The binder covered a surface of the NFACT RNA-binding domain-containing protein, from a viral metagenome, where strands bearing aromatic and aliphatic side chains met loops rich in polar and charged ones. The binder was an antibody Fv, and the target may be one domain of a longer protein.

Target sequence: MPRIIQKYIDSLKVEIEYHVGQNAKDNIDILHTSRDNDIWFHIDGEASCHVIAKTNDIVTSNKKQLGHIVSQGAVLCKQFSKFKSAKDVPIVYTKVCNVTPTEKVGQVIATNTKIITI

Starting design: VH: QVQLQESGPGLVKPSETLSLTCTVSGYSDWDNSFYGWIRQPPGKGLEWIGSIYLGRRVNYNPSLKTRVTISVDTSKNQFSLKLSSVTAADTAVYYCARRDNNFYIVSFGGSTYRLIWGQGTMVTVSS VL: QSALTQPPSASGSPGQSVTISCTGTSSDVGNYDIDSWYQQHPGKAPKLMIYEGRERPSGVPDRFSGSKSGNTASLTVSGLQAEDEADYYCSSKISILLLVFGGGTKLTVL

Computed backbone of the complex, before any changes:
């Protein structure tokens, strides 16, 4: 079962729900239940959990608000990884609509990716 | 589409500083990617020189660390390589590279990105 | 010396199979999980042929295959063709920001 975590984002005055996969099945399942404008997170270049910010219906008014949502998702992705104590961990993120499962079980291709360092 | 082009002098005298610039076109989001330099001496293999991430964070090949500087000028869409105190051993084709943001594969055992490479530029160190 | 050791050369006749090995030999750099193979023709930048040990990017023929076991990776080129004559490099991510390449193998098609 994936972890479901609520985080209050002060700049938006709302709680944002984050789903964190605990294993390969969870990582697939949270992607399949996600919507196009949700945000997907993964540690760059490593094996890691997938994190989904359930933001499809969240309206942001500027880059700062989006940046806070992204920063929190990246923090969660790092927190539940073997890199939780490391400095400057690169986290890849993109909208779920840019994440496509392949015919190979458990594999996804991501496009239009961005990186944040936490 | 993103394209990279190396530029700089093709001939550098021993003990001087090798200086190259990579111009990136078709993209301007410098804070959300990483950039690197690779070289290849004639008839020899590829050597990673170093990379820069988020405009400030660099990681250099330990064998070159004392002589290398990588920097970014986002106003010109450029990143640069300086290699000081060159010798004939620094004669090589130099490539700049950028992470391809449209190629990221995730599987059970890991994840993979791809590099976009420049065409390469030959730098000869000779009197 | 490279932390990844490849034979300097390999050869085969058209239609044959050739396998190129890559072995991690240094603990100085930490993780040496060999995951990628590159093909380089003269005067051109390297092209990614295999990632994650055995996967092919779109557009790479299925006669290129990869495998790995422990600290050794292999690239197999089957049905060898003249255009496969090139240099081949394995690579590993030693740290988040640092790549290492093998010394390269010149593949000759006889």
């Amino acid at each position: 079962m994936p972890r479901i975590i609520q985080k209050y984002i002060d700049s938006l005055k709302v709680e944002i729900e984050y789903h964190v996969g605990q294993n390969a099945k969870d990582n697939i399942d949270i992607l399949h239940t996600s919507r196009d404008n949700d945000i997907w997170f993964h540690i760059d270049g490593e094996a890691s959990c997938h994190v989904i910010a359930k933001t499809n219906d969240i309206v942001t008014s500027n880059k700062k608000q989006l940046g806070h949502i992204v920063s929190q998702g990246a923090v969660l992705c790092k927190q539940f990884s073997k890199f939780k104590s490391a400095k400057d961990v690169p986290i890849v993120y993109t909208k779920v609509c840019n994440v496509t499962p392949t015919e190979k079980v458990g594999q996804v291709i991501a496009t239009n990716t961005k990186i944040i360092t936490i | 589409q993103v394209q990279l082009q190396e530029s700089g002098p093709g001939l550098v005298k021993p003990s001087e500083t090798l200086s190259l610039t990579c111009t990136v076109s078709g993209y301007s989001d410098w804070d959300n990617s990483f950039y690197g330099w690779i070289r290849q001496p004639p008839g020899k293999g590829l050597e990673w020189i170093g990379s820069i991430y988020l405009g400030r964070r660099v990681n250099y090949n330990p064998s070159l660390k004392t002589r290398v500087t990588i920097s970014v000028d986002t106003s010109k869409n450029q990143f640069s390589l300086k290699l000081s105190s060159v010798t004939a051993a620094d004669t090589a084709v130099y490539y700049c590279a950028r992470r391809d943001n449209n190629f990221y594969i995730v599987s059970f055992g890991g994840s993979t990105y791809r590099l976009i490479w420049g065409q390469g530029t030959m730098v000869t160190v000779s009197s | 010396q490279s932390a990844l050791t490849q034979p300097p050369s390999a050869s085969g006749s058209p239609g044959q199979s050739v396998t190129i090995s890559c072995t991690g030999t240094s603990s100085d750099v930490g993780n040496y999980d060999i995951d990628s193979w590159y093909q380089q023709h003269p005067g051109k930048a390297p092209k990614l042929m295999i990632y994650e040990g055995r996967e092919r990017p779109s557009g790479v023929p299925d006669r290129f295959s990869g495998s790995k076991s422990g600290n050794t990776a292999s690239l197999t080129v089957s049905g060898l063709q003249a255009e496969d004559e090139a240099d081949y490099y394995c690579s590993s991510k030693i740290s988040i920001l640092l790549l290492v390449f093998g010394g390269g193998t010149k593949l000759t098609v006889l």

All structures and effects on binding were computed, not measured, and each verdict reflected how a predicted interface was rated. Numbering ran sequentially along each chain. Binder residues are marked VH or VL here, and unmarked residues are the target's.

Trial 1 combined VH N101->D/VH F103->L in CDR-H3. The asparagine had hydrogen-bonded to the backbone of N112 and T113, while the phenylalanine only grazed A110. Predicted affinity fell sharply. No reliable pose emerged, so contacts could not explain the loss, although aspartate lacks the side-chain hydrogen-bond donor that asparagine had offered T113.

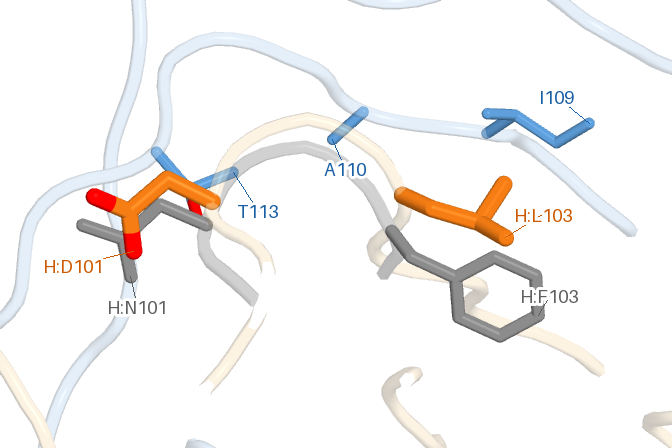
VH N101->D/VH F103->L near I109, A110 and T113, with old side chains gray, new ones orange and target residues blue. In every panel, a dashed line is a polar contact in that particular model; some don't hold up in repeat predictions, and the text doesn't count them.

Trial 2 made VH I105->V/VH S111->N. The isoleucine had rested against Q107 and I109, and the serine had hydrogen-bonded to the backbone of G45 and E46. The pair was inferior by the score. Valine reached only Q107, while asparagine kept the serine's bonds and added packing against H42, G45 and E46. Crowding at that loop may have outweighed the extra contact.

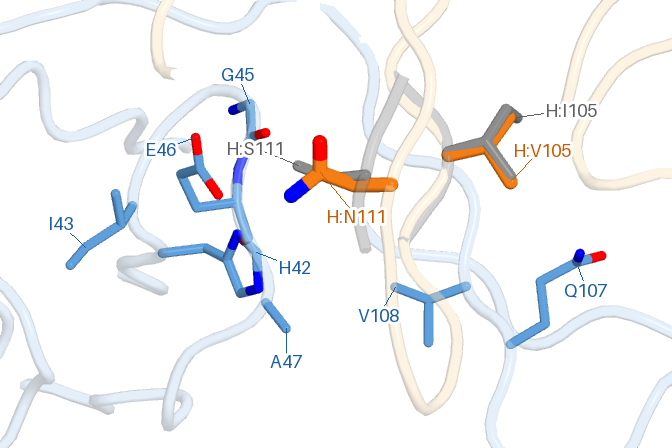
VH I105->V/VH S111->N with H42, G45, E46 and Q107.

In trial 3, VH S107->H/VL E55->K replaced a hydrogen-bond partner of Q107 and a salt-bridge partner of K104, respectively. The calculation strongly disfavored the variant and could not place it with confidence. A lysine facing K104 may have been repelled, but the bulkier histidine could also have mattered.

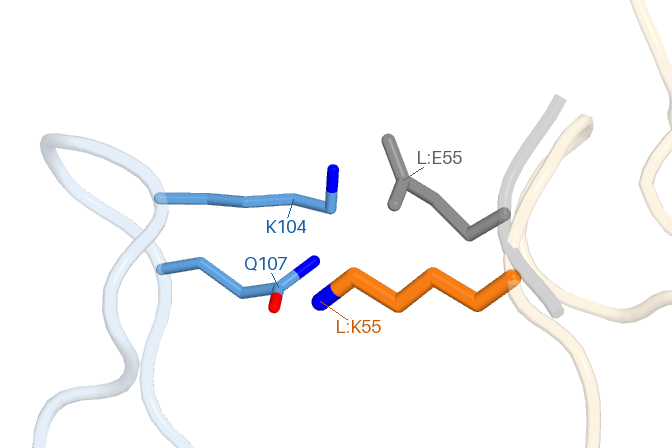
VL E55->K beside K104 and Q107, with the variant laid onto the parent's pose.

Trial 4 paired VH I105->V/VL L97->K. The isoleucine had lain against Q107 and I109, and the CDR-L3 leucine had no lasting contact. Predicted affinity rose, and this variant became the parent sequence. Valine kept both neighbors, while lysine hydrogen-bonded to the K87 backbone and lay against the acidic D88. Since trial 2 had carried the same valine, the lysine seemed the likelier source of the gain, though neither was tested alone.

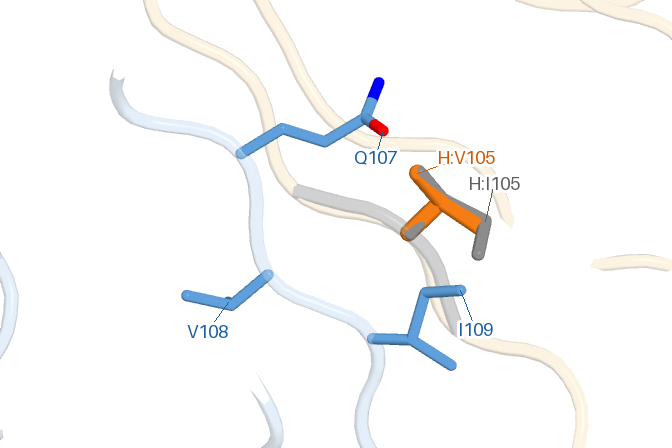
VH I105->V beside Q107, V108 and I109.

Trial 5 introduced VH Y104->T/VL K93->S. The tyrosine had nestled among W40, H42, V92 and A110, hydrogen-bonding to H42 and the backbone of I43, G45 and A110; the lysine had touched G45. The change was predicted to be very harmful, and the pose became uncertain. Threonine was probably too short to fill the ring's place or reach its polar partners.

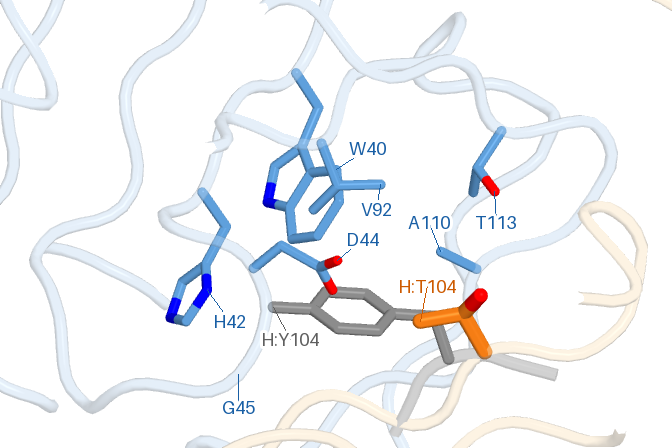
VH Y104->T among W40, H42, V92 and A110.

Trial 6 tested VH F108->L/VL I96->L. The phenylalanine had leaned on the helix residue A24, and the isoleucine on E46, F83, V89 and P90. The mutations were predicted to be harmless, without a gain, and were not kept. VH L108 met G106 instead, and VL L96 retained only P90, suggesting that exact shape mattered little at either position.

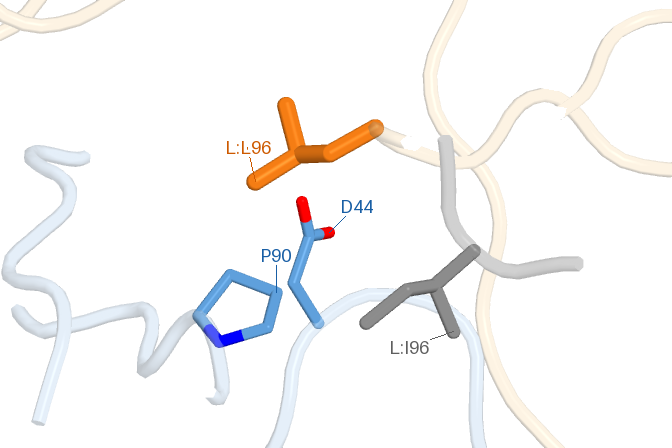
VL I96->L near D44 and P90, with the parent laid onto the new pose.

Trial 7 made VH R57->Y/VH V105->I. The CDR-H2 arginine had formed a salt bridge with D88, close to the like-charged K87, and the valine had touched Q107 and I109. The variant was far inferior by the score. Tyrosine lay against D88 and T117, isoleucine kept the valine's neighbors, and hydrogen bonds elsewhere to H42, E46 and I115 disappeared. Losing the charge pair was a plausible cause, though restoring isoleucine may have contributed.

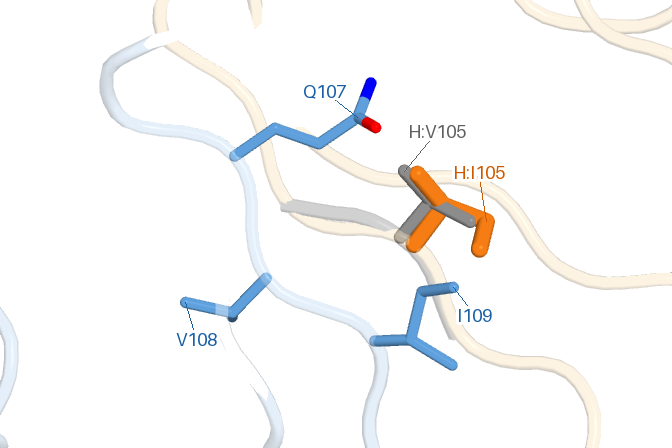
VH V105->I against Q107, V108 and I109.

In trial 8, VH F108->D/VL K93->M altered the residues touching A24 and G45. Predicted affinity hardly moved, and the parent sequence stayed. Aspartate merely brushed A24, A47 and G106, and methionine found no regular partner. Both old contacts appeared dispensable, which pointed toward the tyrosine as the costly loss in trial 5.

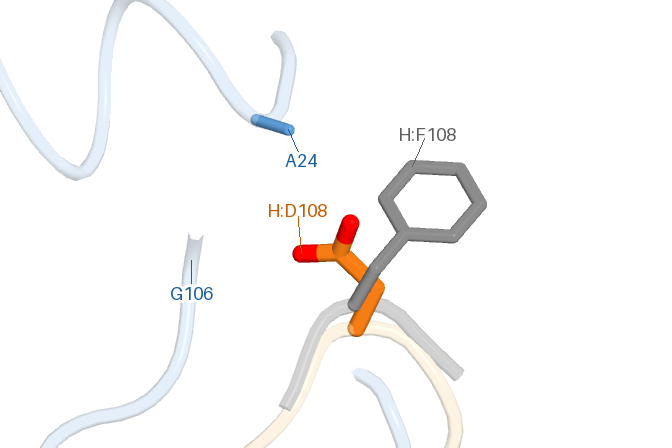
VH F108->D near A24 and G106.

Trial 9 brought VH R57->K/VH V106->S. The arginine had paired with D88, while the valine had packed against W40, H42 and V108 and made a backbone hydrogen bond with V108. The result was computed to be unfavorable. Lysine scarcely reached D88. Serine kept the backbone bond and gained hydrogen bonds to H42 and H50, but no longer packed against V108. The new polar contacts apparently did not repay the lost packing and salt bridge.

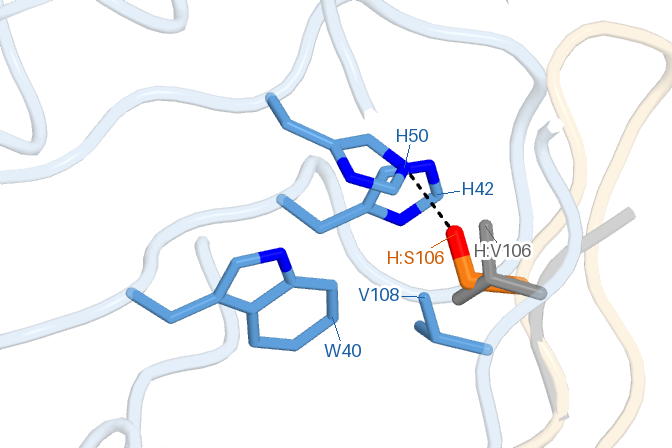
VH V106->S with W40, H42, H50 and V108.

Trial 10 replaced two arginines through VH R56->F/VH R99->E. The first had touched T117; the second had formed a salt bridge with D44 and rested on I115. Predicted affinity dropped steeply, and no dependable pose remained. Glutamate may have been repelled by D44, although the two mutations could not be separated.

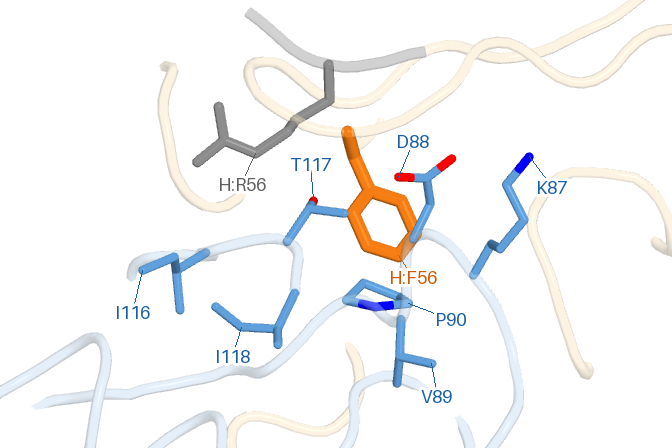
VH R56->F near D88, P90 and T117, with the variant laid onto the parent's pose.

Trial 11 made VH S33->D/VL E55->D. The CDR-H1 serine had only skimmed I115, and the CDR-L2 glutamate had formed a salt bridge with K104. The calculation favored the pair, which entered the parent sequence. VH D33 still hardly touched I115, while VL D55 exchanged K104 for a hydrogen bond to Q107. VH R99 traded its D44 salt bridge for a bond to the T113 backbone, and VH N32 let go of K114 and I115. The gain may have come from this wider rearrangement, with neither mutation singled out.

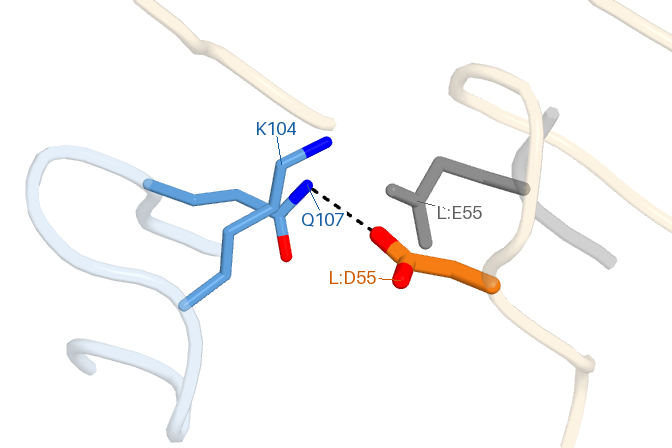
VL E55->D beside K104 and Q107.

In trial 12, VH N32->S/VL K93->Y changed two residues that now had no persistent contact. The variant was inferior by the score. Serine touched K114 and made a backbone hydrogen bond with I115, while tyrosine stayed unengaged. These contacts did not explain the decline.

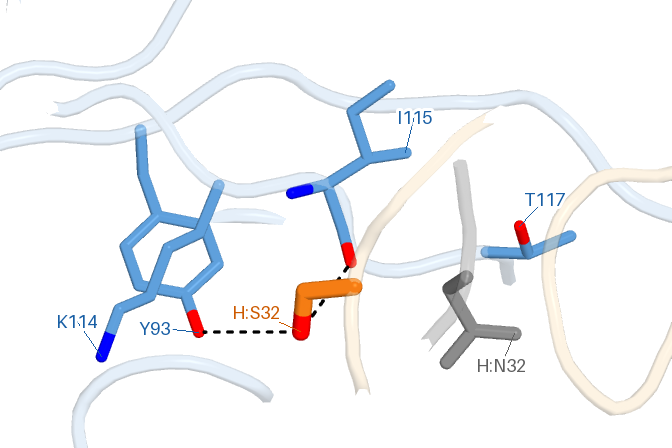
VH N32->S near K114, I115 and T117.

Trial 13 tested VH N32->D/VH N102->D. The first asparagine had no regular partner, and the second had rested on T111 and hydrogen-bonded to the N112 backbone. Predicted affinity fell, although the contacts at both positions were unchanged. Extra negative charge beside VH D33, or the cost of stripping water from a carboxylate, might have been responsible.

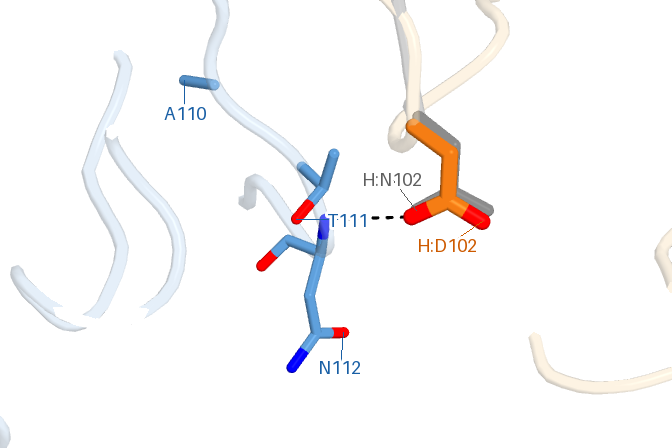
VH N102->D with A110, T111 and N112.

Trial 14 removed two hydroxyls with VH S111->G/VL Y32->F. The serine had hydrogen-bonded to the G45 backbone, and the tyrosine had no stable contact. The pair was computed to be neutral and was not adopted. Glycine barely reached the target, but VH Y104 picked up a bond to the G45 backbone, perhaps compensating.

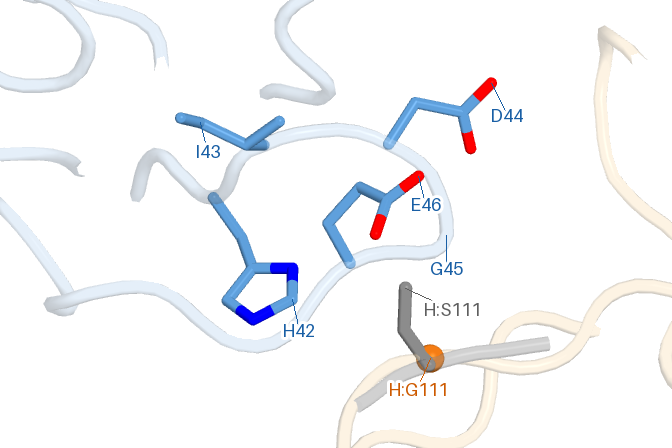
VH S111->G near H42, G45 and E46.

Trial 15 combined VH R56->I/VH Y104->K. In this parent the arginine had formed a salt bridge with D88, while the tyrosine had packed against W40, V92 and A110 and hydrogen-bonded to H42, I43 and A110. The calculation heavily disfavored the variant, leaving no trustworthy pose. As in trial 5, losing the ring was a likely cause, here possibly compounded by losing the charge facing D88.

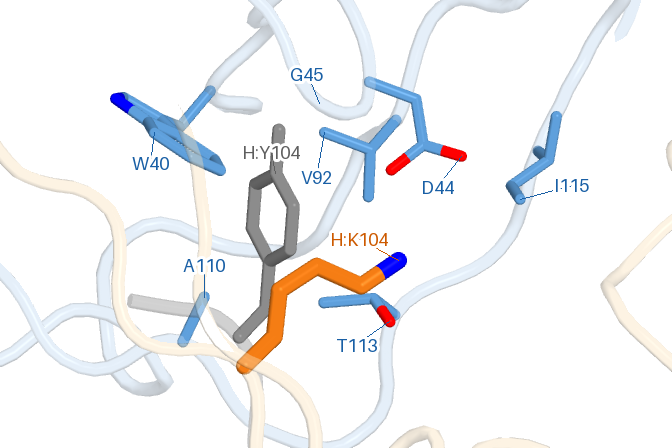
VH Y104->K among W40, D44, V92 and A110.

Trial 16 made VH N32->L/VH N102->S, replacing one asparagine without a steady partner and one that had held T111 and N112. Predicted affinity fell a long way. Leucine stayed unengaged, serine lost the N112 bond and only grazed T111, and VH R99 shifted from T113 and I115 back to D44. Serine may have been too short for this loop, but every substitution of VH N32 had also accompanied a decline.

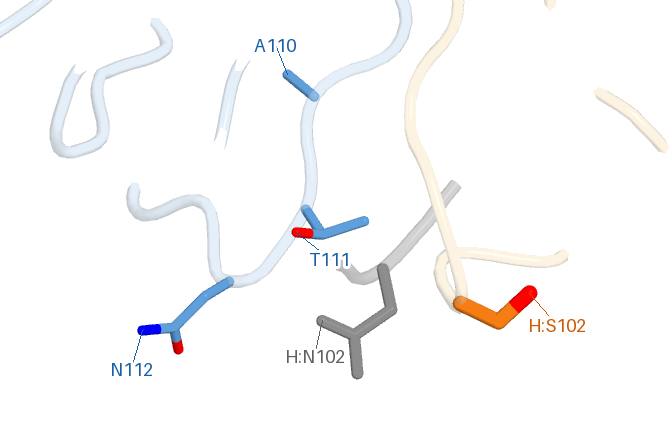
VH N102->S with A110, T111 and N112.

Trial 17 introduced VH G109->E/VL D55->T. The glycine had just brushed A47, and the aspartate had hydrogen-bonded to Q107. The variant was about level by the score, so the parent sequence stayed. Both new side chains barely touched those partners. The Q107 bond was perhaps dispensable, or offset by new contacts such as a hydrogen bond from VH Y113 to D44.

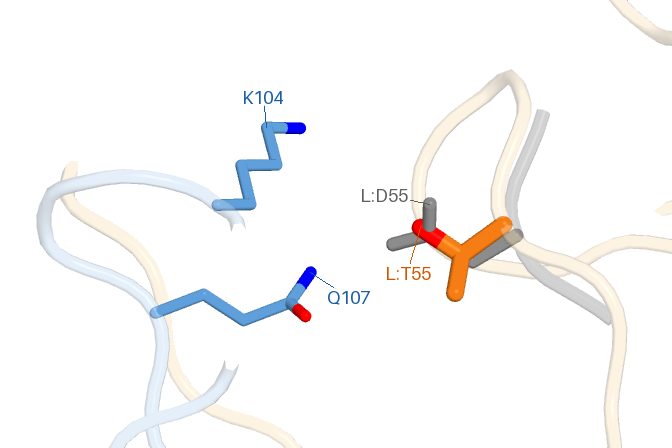
VL D55->T beside K104 and Q107.

The best design was therefore that of trial 11, carrying VH S33->D/VH I105->V/VL E55->D/VL L97->K. It was far superior to the start by the score, and its interface was predicted with confidence.

Final design: VH: QVQLQESGPGLVKPSETLSLTCTVSGYSDWDNDFYGWIRQPPGKGLEWIGSIYLGRRVNYNPSLKTRVTISVDTSKNQFSLKLSSVTAADTAVYYCARRDNNFYVVSFGGSTYRLIWGQGTMVTVSS VL: QSALTQPPSASGSPGQSVTISCTGTSSDVGNYDIDSWYQQHPGKAPKLMIYEGRDRPSGVPDRFSGSKSGNTASLTVSGLQAEDEADYYCSSKISIKLLVFGGGTKLTVL

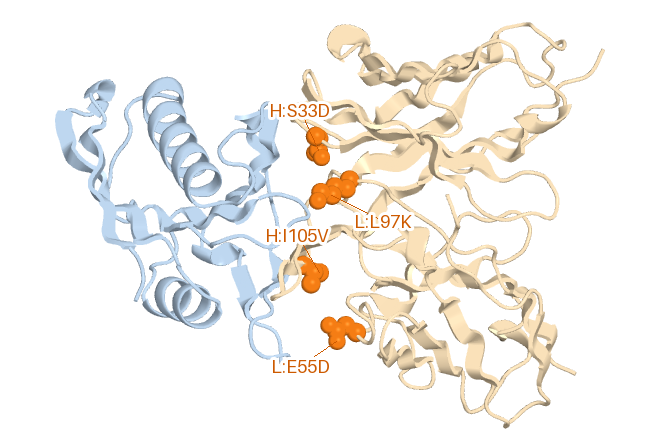
The whole final complex, with the target pale blue, the binder pale orange and side chains that differ from the start as orange spheres.

Overall, the predictions favored a binder whose CDR-H3 paired its backbone with the target from V108 to T113. Because mutations came in pairs, each side-chain preference was an inference. The core appeared to need tyrosine at VH 104 and a nonpolar residue such as valine at VH 106, both against W40 and H42, with neutral asparagines at VH 101 and VH 102. Around it, the calculation favored keeping arginines at VH 56 and VH 57 near D88 and at VH 99 near D44 and T113, along with asparagine at VH 32. It also preferred valine at VH 105 with lysine at VL 97, and aspartates at VH 33 and VL 55. There was room for variation at VH 108, VH 109 and VL 96. The changes to avoid, by these predictions, were removing the central tyrosine, acidifying or shortening the CDR-H3 asparagines, replacing the arginines, and setting like charges against D44 or K104.